Minibinder design against an ASX DEUBAD domain-containing protein from Kwoniella

An arginine on a strand of the target, with a proline directly after it, is the most distinctive residue of this site: side chains from two binder helices converge on it. The target is an ASX DEUBAD domain-containing protein from Kwoniella, and the binder is a 64-residue minibinder with three helices. Nothing here is measured in the laboratory; all structures and outcomes are computed predictions.

Target sequence: MSAVTHTTAKDQVKATACEQITVANDPVEFYHSLPDLDHALLSISKINFETLLDKVSTLLAPYGDKYGLSLLHRHFSLEEGEIMVESGNIMKPIIPAKEVKLYEKRWDRNGKPYEYSTEQQEPVPSELLKDFRKIVPEFTSLGIYSRKGDDETIQWMEYTDVDDRTHINRPRNKDSEDAPQTAWYSKDGAPLTRGCGGTCVKNTLRSGKVRSHTKIAHKKK

Starting binder sequence: MINLKTPEDYLRLYILLSDEVDDDPDATGEDIRSLNRLYQYIAKRKFGSQAAFNRAHARANAAR

The predicted pose of the binder on its target:
Amino acid sequence: MSAVTHTTAKDQVKATACEQITVANDPVEFYHSLPDLDHALLSISKINFETLLDKVSTLLAPYGDKYGLSLLHRHFSLEEGEIMVESGNIMKPIIPAKEVKLYEKRWDRNGKPYEYSTEQQEPVPSELLKDFRKIVPEFTSLGIYSRKGDDETIQWMEYTDVDDRTHINRPRNKDSEDAPQTAWYSKDGAPLTRGCGGTCVKNTLRSGKVRSHTKIAHKKK
Amino acid sequence: MINLKTPEDYLRLYILLSDEVDDDPDATGEDIRSLNRLYQYIAKRKFGSQAAFNRAHARANAAR
């Protein structure tokens, strides 16, 4: 049941309250509604993505290098009460303690957060989201993420370790070119199409084998 | 042979091992976890932070 949201004119207080972290209503259900990586990639294969990236680049430019475009997807299933929390280079499910300070890290097109960080992040601006929705089609699995400051020049390799239910990000070597791109940002005015957000989608199966969905999808024509 | 004296020597070790793991279609979850532990160790102990390591890595990787 979606909550009936009354919208009242009084609410500078509501804008101020958004700086306090609130965990989304039923965050496990929301996270599970996200597509997996392959379905998310399929959703953007149906559009002229280069044209979209040009529009998003223009949209993000007034906000400096604080935000980027992300592929909206889940890494694995959550259990009751869990949320996805980044600490350093590791993203994993956590049942949050009452007084743990968490910050929204990734948002869908409506500003609903689905990943959080232990490190301070700025909230996503309402005006950015409004403009984002005007140019990014609803059927695409695209959202906004908050960029870490001095890590912005780095391409990342992402690994999902299914056995530990852990998503790992670490610096990508230049020669590692087979993973699909799941994040886009600009640096120093460069267009988003040349931004670096990389991912390797190696899923570690319980057998110990690493499955790479996206290498197969991208390398073979 | 890599002689592990300077932070840059550890960075070269990371690059070498990362290529081996990332290029290995039979890499296991333990290989990935071990490389992550190495990354975290080098970043913290040899560069002071993950951010510092990541900047050094980007510069070294661009020069390859």

In the starting complex, that arginine, target R170, is surrounded by binder Y14, S18 and D22 from helix 1 and L35 and Y39 from helix 2. Binder helix 3 runs from target N89 past P171 to the loop that follows it. Every edit is made in the binder, and each mutant is compared with the working design, meaning the best design up to that point.

Mutant 1. R55->Y replaces a helix 3 arginine that forms a salt bridge with target D150. The mutant ranks about level with the working design and is not kept. The tyrosine rests against target E152, while binder S18 loses its hydrogen bond to target N173 and binder Y39 its contact with R170. The salt bridge seems dispensable, or else the new packing offsets its loss.

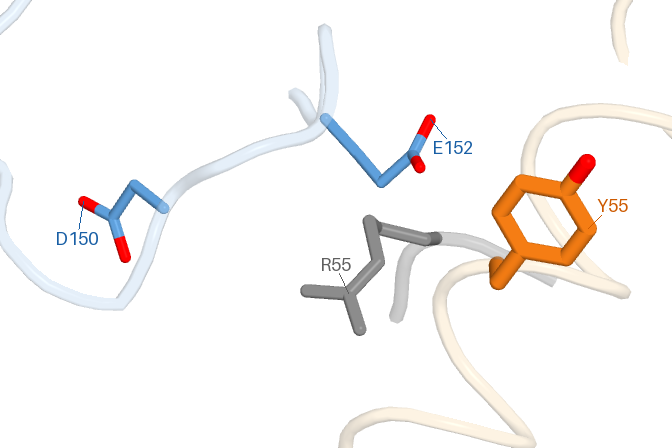
R55->Y with target D150 and E152, showing the old side chain in gray, the new one in orange and target residues in blue. Here and below, any dashes link polar atoms that lie close in one sampled model; the description keeps to bonds found in a majority of the models.

Mutant 2. F53->I changes a helix 3 phenylalanine that lies against target P171. It is strongly disfavored by the calculation, and F53 stays. No reliable placement of the binder emerges, so there are no new contacts to interpret. Aromatic faces pack well on proline rings, and the shorter, branched isoleucine probably cannot reproduce that fit.

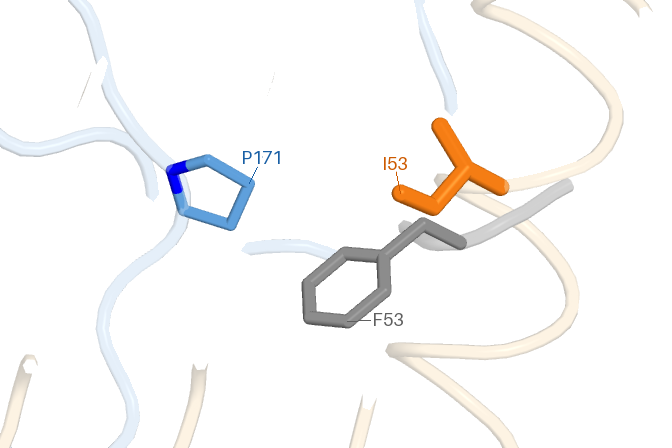
F53->I beside target P171.

Mutant 3. A27->G removes a methyl group from the loop between helices 1 and 2, where alanine only grazes target K209 and V210. The edit is computed to be neutral and is set aside. Glycine makes equally faint contact with target G208 and V210, and binder S18 loses its hydrogen bond to N173. The methyl group appears to contribute little.

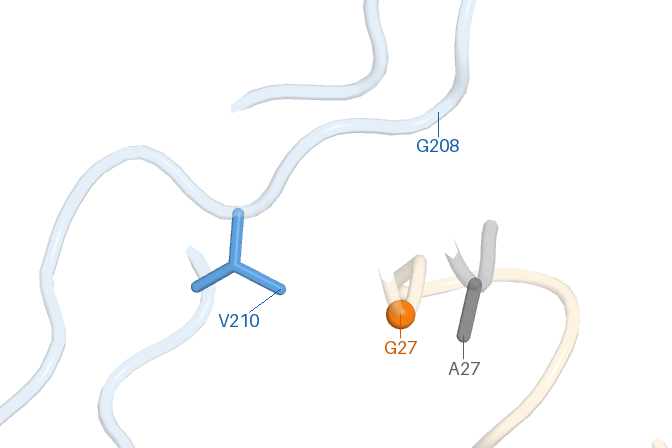
A27->G near target G208 and V210.

Mutant 4. D22->E lengthens a helix 1 acid that forms a salt bridge with target R170 and hydrogen bonds to target Y159 and, through its own backbone, K215. The mutant scores about the same as the working design, which keeps D22. Glutamate holds on to R170 and packs against target M157, but those hydrogen bonds go, as does the one from binder S18 to N173. Preserving the charge pair may be what makes the exchange tolerable.

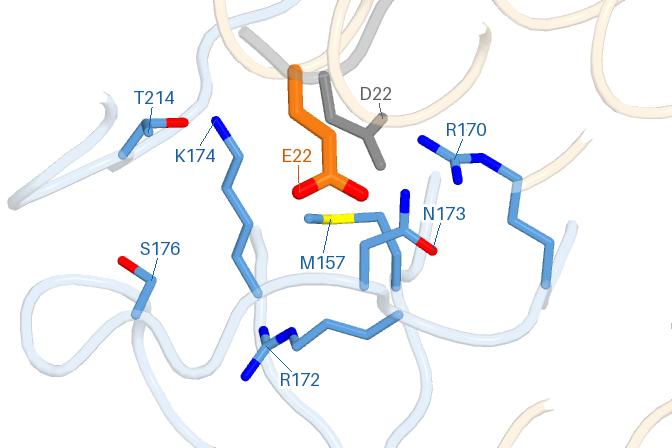
D22->E among target residues including M157, R170 and N173.

Mutant 5. D24->A removes an acid from the binder loop, at a position with no persistent target contact. The ranking is essentially unchanged, and the edit is not carried forward. Alanine finds no partner either, which probably explains the result. Elsewhere, binder D22 gains contact with target M157 and S18 loses its hydrogen bond to N173.

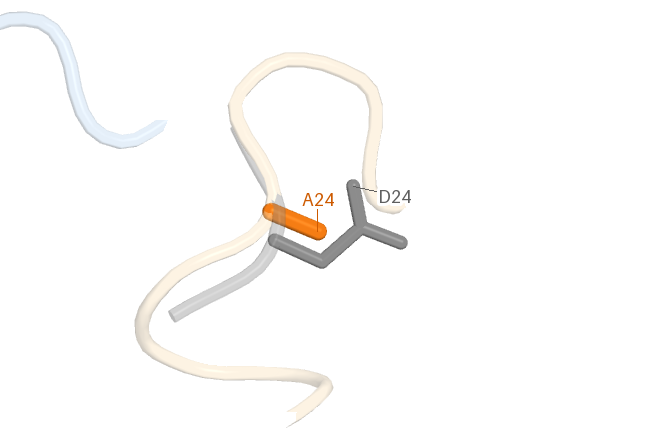
D24->A, with no target residue close enough to draw.

Mutant 6. D19->F replaces a helix 1 aspartate that touches and hydrogen bonds to target N173 while lying near the like charge of target D175. This mutant is favored by the calculation and becomes the working design. The ring lies across target N173, D175 and S176. Binder D22 gains contact with target M157 and binder A58 with T153 and I154, although S18 loses its hydrogen bond to R170. Relief of charge repulsion and broader coverage of the target loop are both plausible causes, and this edit cannot separate them.

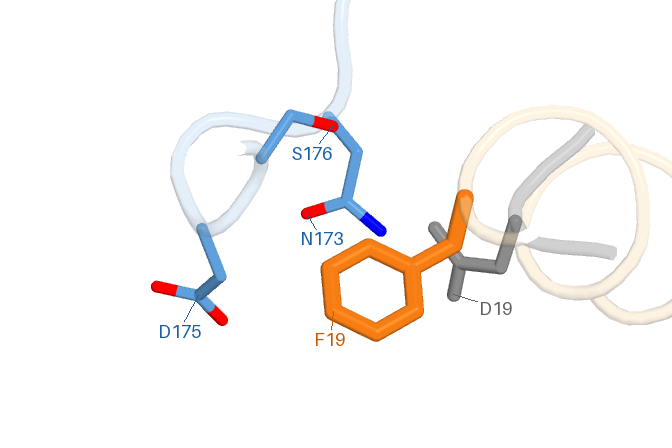
D19->F with target N173, D175 and S176.

Mutant 7. N54->D puts a charge on a helix 3 residue that, in the working design, sits against target I154 and P171. The mutant ranks far worse and is dropped. The calculation yields no trustworthy arrangement of the complex. Since the two side chains are nearly the same shape, a likely cause is the cost of pulling a carboxylate out of water and onto a nonpolar patch.

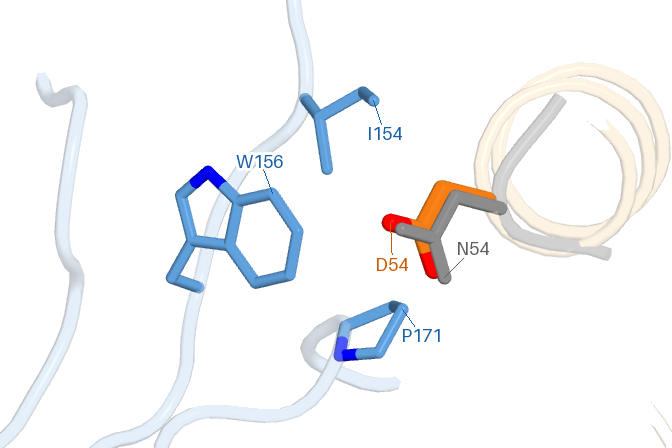
N54->D near target I154, W156 and P171.

Mutant 8. N54->W places a large aromatic group at the same position, where asparagine touches target I154 and P171. It scores far below the working design, so N54 remains. Tryptophan reaches target W156, R170 and P171, and binder R55 meets E152. However, binder Q50 loses its hydrogen bond to the N89 backbone, and A58 leaves T153 and I154. The bulk probably disturbs the seating of helix 3 by more than the added packing can repay.

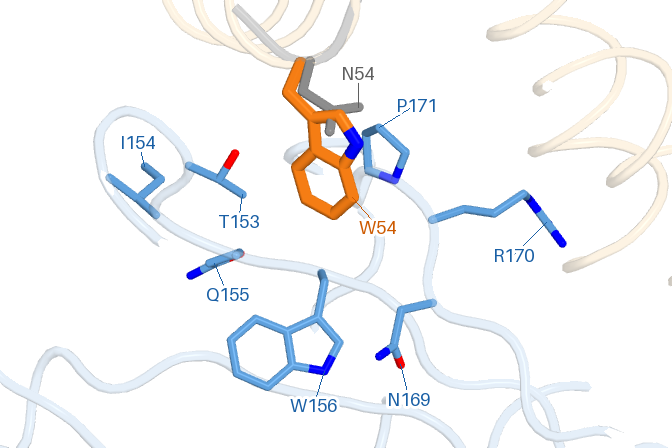
N54->W among target residues including I154, W156, R170 and P171.

Mutant 9. H57->T shortens a helix 3 side chain that spans target P171 and R172. The edit is computed to be highly unfavorable and is discarded. Threonine reaches only P171. Although binder N54 gains contact with target W156, binder Y14 loses both its packing on P171 and its hydrogen bond to that residue's backbone, and D22 loses its salt bridge with R170. The histidine ring appears to support an arrangement on which helix 1 also depends.

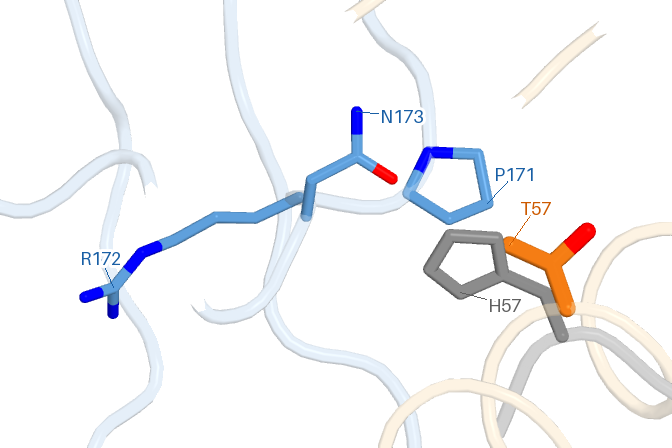
H57->T with target P171, R172 and N173.

Mutant 10. D24->I puts a hydrophobic side chain in place of the loop aspartate, which has no lasting partner on the target. The calculation is indifferent, and the working design stands. Isoleucine also fails to engage the target, and the backbone of binder N61 loses a hydrogen bond to target K174. Together with the alanine mutant, this suggests that position 24 matters little to the interface.

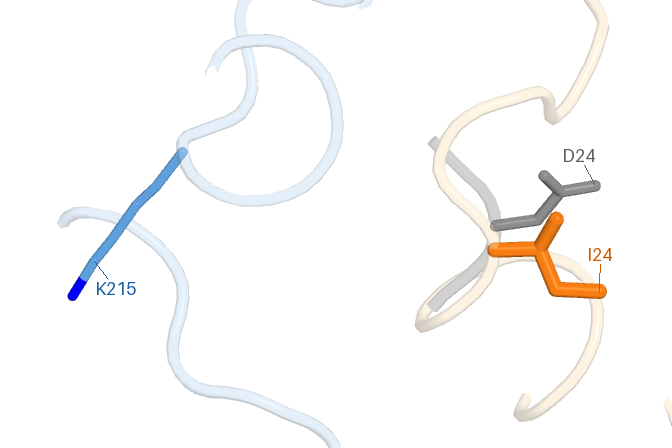
D24->I near target K215.

Mutant 11. L35->Y enlarges a helix 2 leucine that rests on target R170. The mutant scores on a par with the working design and is not adopted. Tyrosine rests on the same arginine, with no contacts changed elsewhere. There seems to be room for a ring here, but no predicted gain from it.

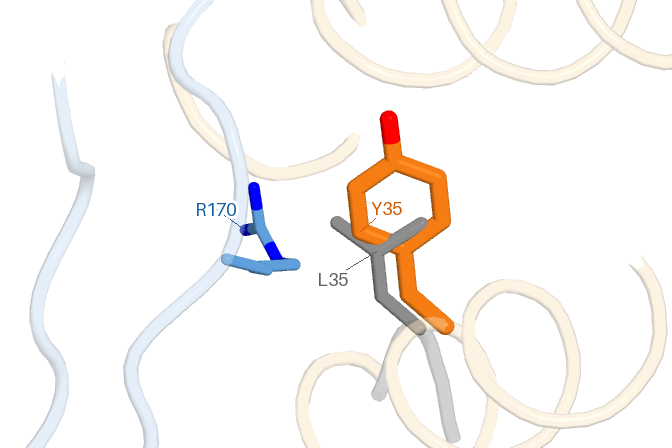
L35->Y beside target R170.

Mutant 12. N61->L removes an amide near the end of helix 3. The asparagine hydrogen bonds to the backbone of target R172 and K174, and also meets K174 through packing and a hydrogen bond from its own backbone. The mutant ranks worse and is not kept. Leucine touches only target N173, the binder shifts, and contacts from binder Y14 to R170 and from A58 to T153 and I154 are lost. A leucine side chain cannot hydrogen bond, so the edit probably removes a tether to the target loop.

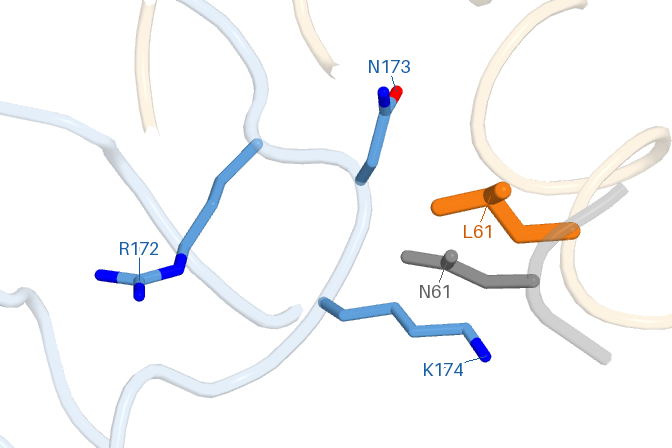
N61->L with target R172, N173 and K174.

Mutant 13. D26->E extends a binder loop acid that makes no consistent contact with the target. The computed effect is negligible, and D26 is retained. Glutamate likewise finds no steady partner. Binder A58 loses contact with target I154 and the N61 backbone its hydrogen bond to K174, which suggests that neither interaction is essential.

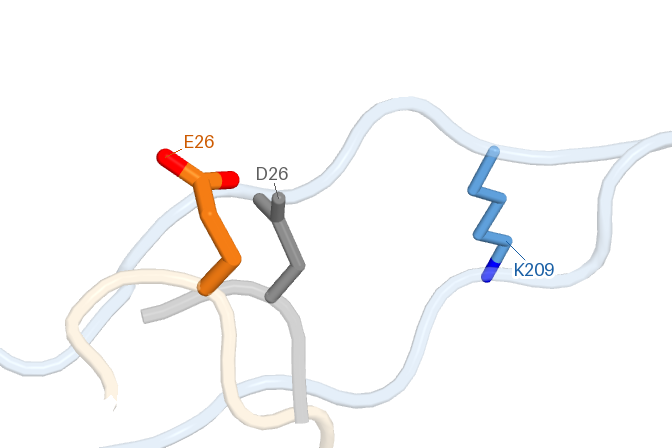
D26->E near target K209.

Mutant 14. Q50->D alters a glutamine early in helix 3 that lies against target N89 and hydrogen bonds to both its side chain and its backbone. The calculation heavily disfavors this mutant, and Q50 stays. Aspartate makes no sustained target contact, and binder H57 comes away from target R172. The side chain is shorter, charged and unable to donate a hydrogen bond, any of which could undo the pairing with N89.

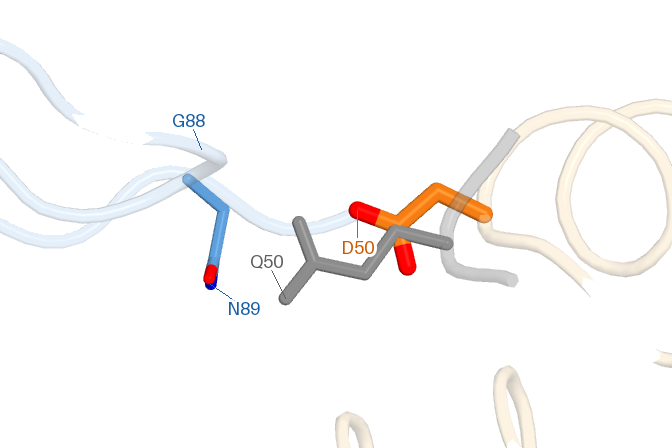
Q50->D with target G88 and N89.

Mutant 15. F53->M exchanges the ring that covers target P171 for a flexible hydrophobic chain. The mutant scores far below the working design and is rejected. Methionine does not settle on the target, binder Y14 loses its packing and hydrogen bond at P171, and D22 leaves M157. New contacts from binder R33 to target D164 and from N54 to W156 do not compensate. With isoleucine also disfavored, hydrophobicity alone seems insufficient here, and the ring's size and flat shape probably matter.

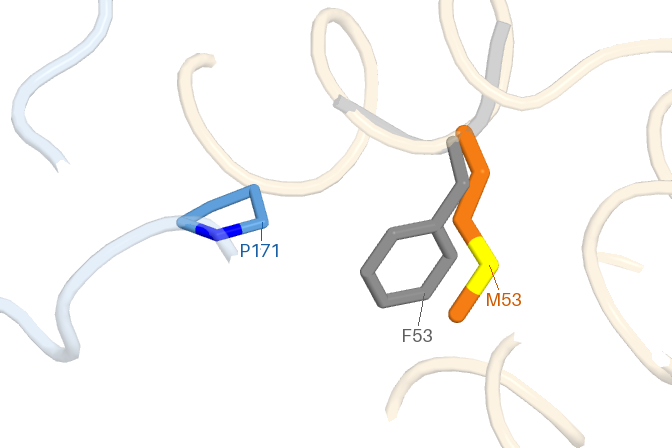
F53->M beside target P171.

Mutant 16. D26->T neutralizes the loop aspartate, which has no stable target contact. It ranks alongside the working design and is left out. Threonine also stays free of the target, while binder R33 gains a salt bridge with target D164. Neither charge nor length appears important at position 26.

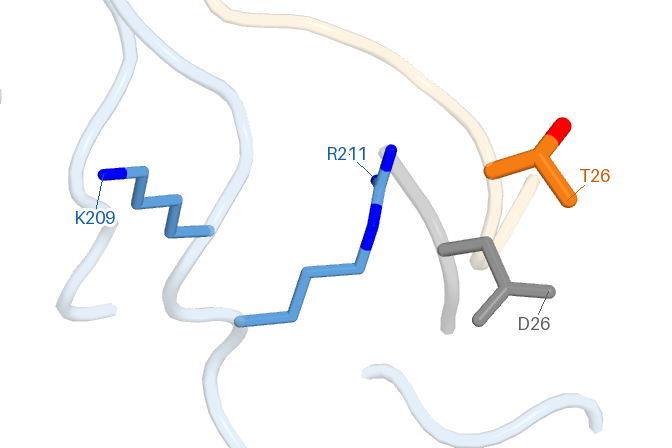
D26->T near target K209 and R211.

Mutant 17. L35->Q introduces an amide where leucine lies against target R170. The edit is computed to be favorable and joins the working design. Glutamine still packs against R170, binder S18 regains its hydrogen bond to that arginine, and R33 pairs with target D164. Binder A58 loses contact with I154, and the N61 backbone its hydrogen bond to K174. A flexible polar neighbor may suit the network around R170 better than leucine or tyrosine does. The R33 salt bridge is a less likely explanation, since it also appears with the neutral D26->T.

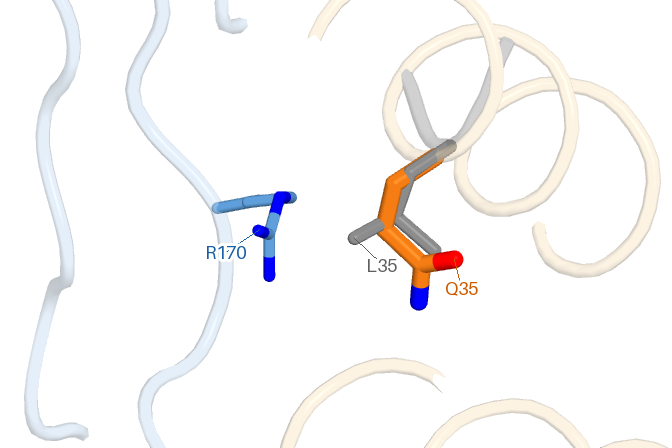
L35->Q beside target R170.

The best design overall is D19->F + L35->Q. It ranks better than the starting design, and its interface is predicted with confidence.

Final binder sequence: MINLKTPEDYLRLYILLSFEVDDDPDATGEDIRSQNRLYQYIAKRKFGSQAAFNRAHARANAAR

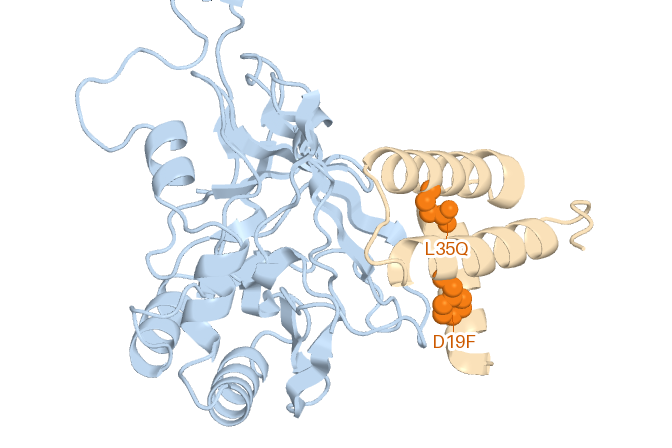
The final complex, with the target in pale blue, the binder in pale orange and the side chains changed by D19->F + L35->Q as orange spheres.

The predictions favor a binder whose helix 3 fits closely from target N89 across P171 to the following loop. That calls for an amide at binder position 50 to pair with N89, rings at F53 and H57 against P171, a small neutral side chain at 54, and an amide at 61 to hydrogen bond to the loop backbone. They disfavor replacing those rings with nonaromatic residues, placing aspartate at 50 or 54, crowding 54 with tryptophan, or making 61 hydrophobic.

Around target R170, the predictions favor glutamine at binder position 35 and accept either acid at 22. Binder Y14, S18 and Y39 complete that modelled network, though no mutant tests them. Near target D175, phenylalanine is favored over an acid at binder position 19. The edits at binder positions 24, 26, 27 and 55 make little difference to predicted binding.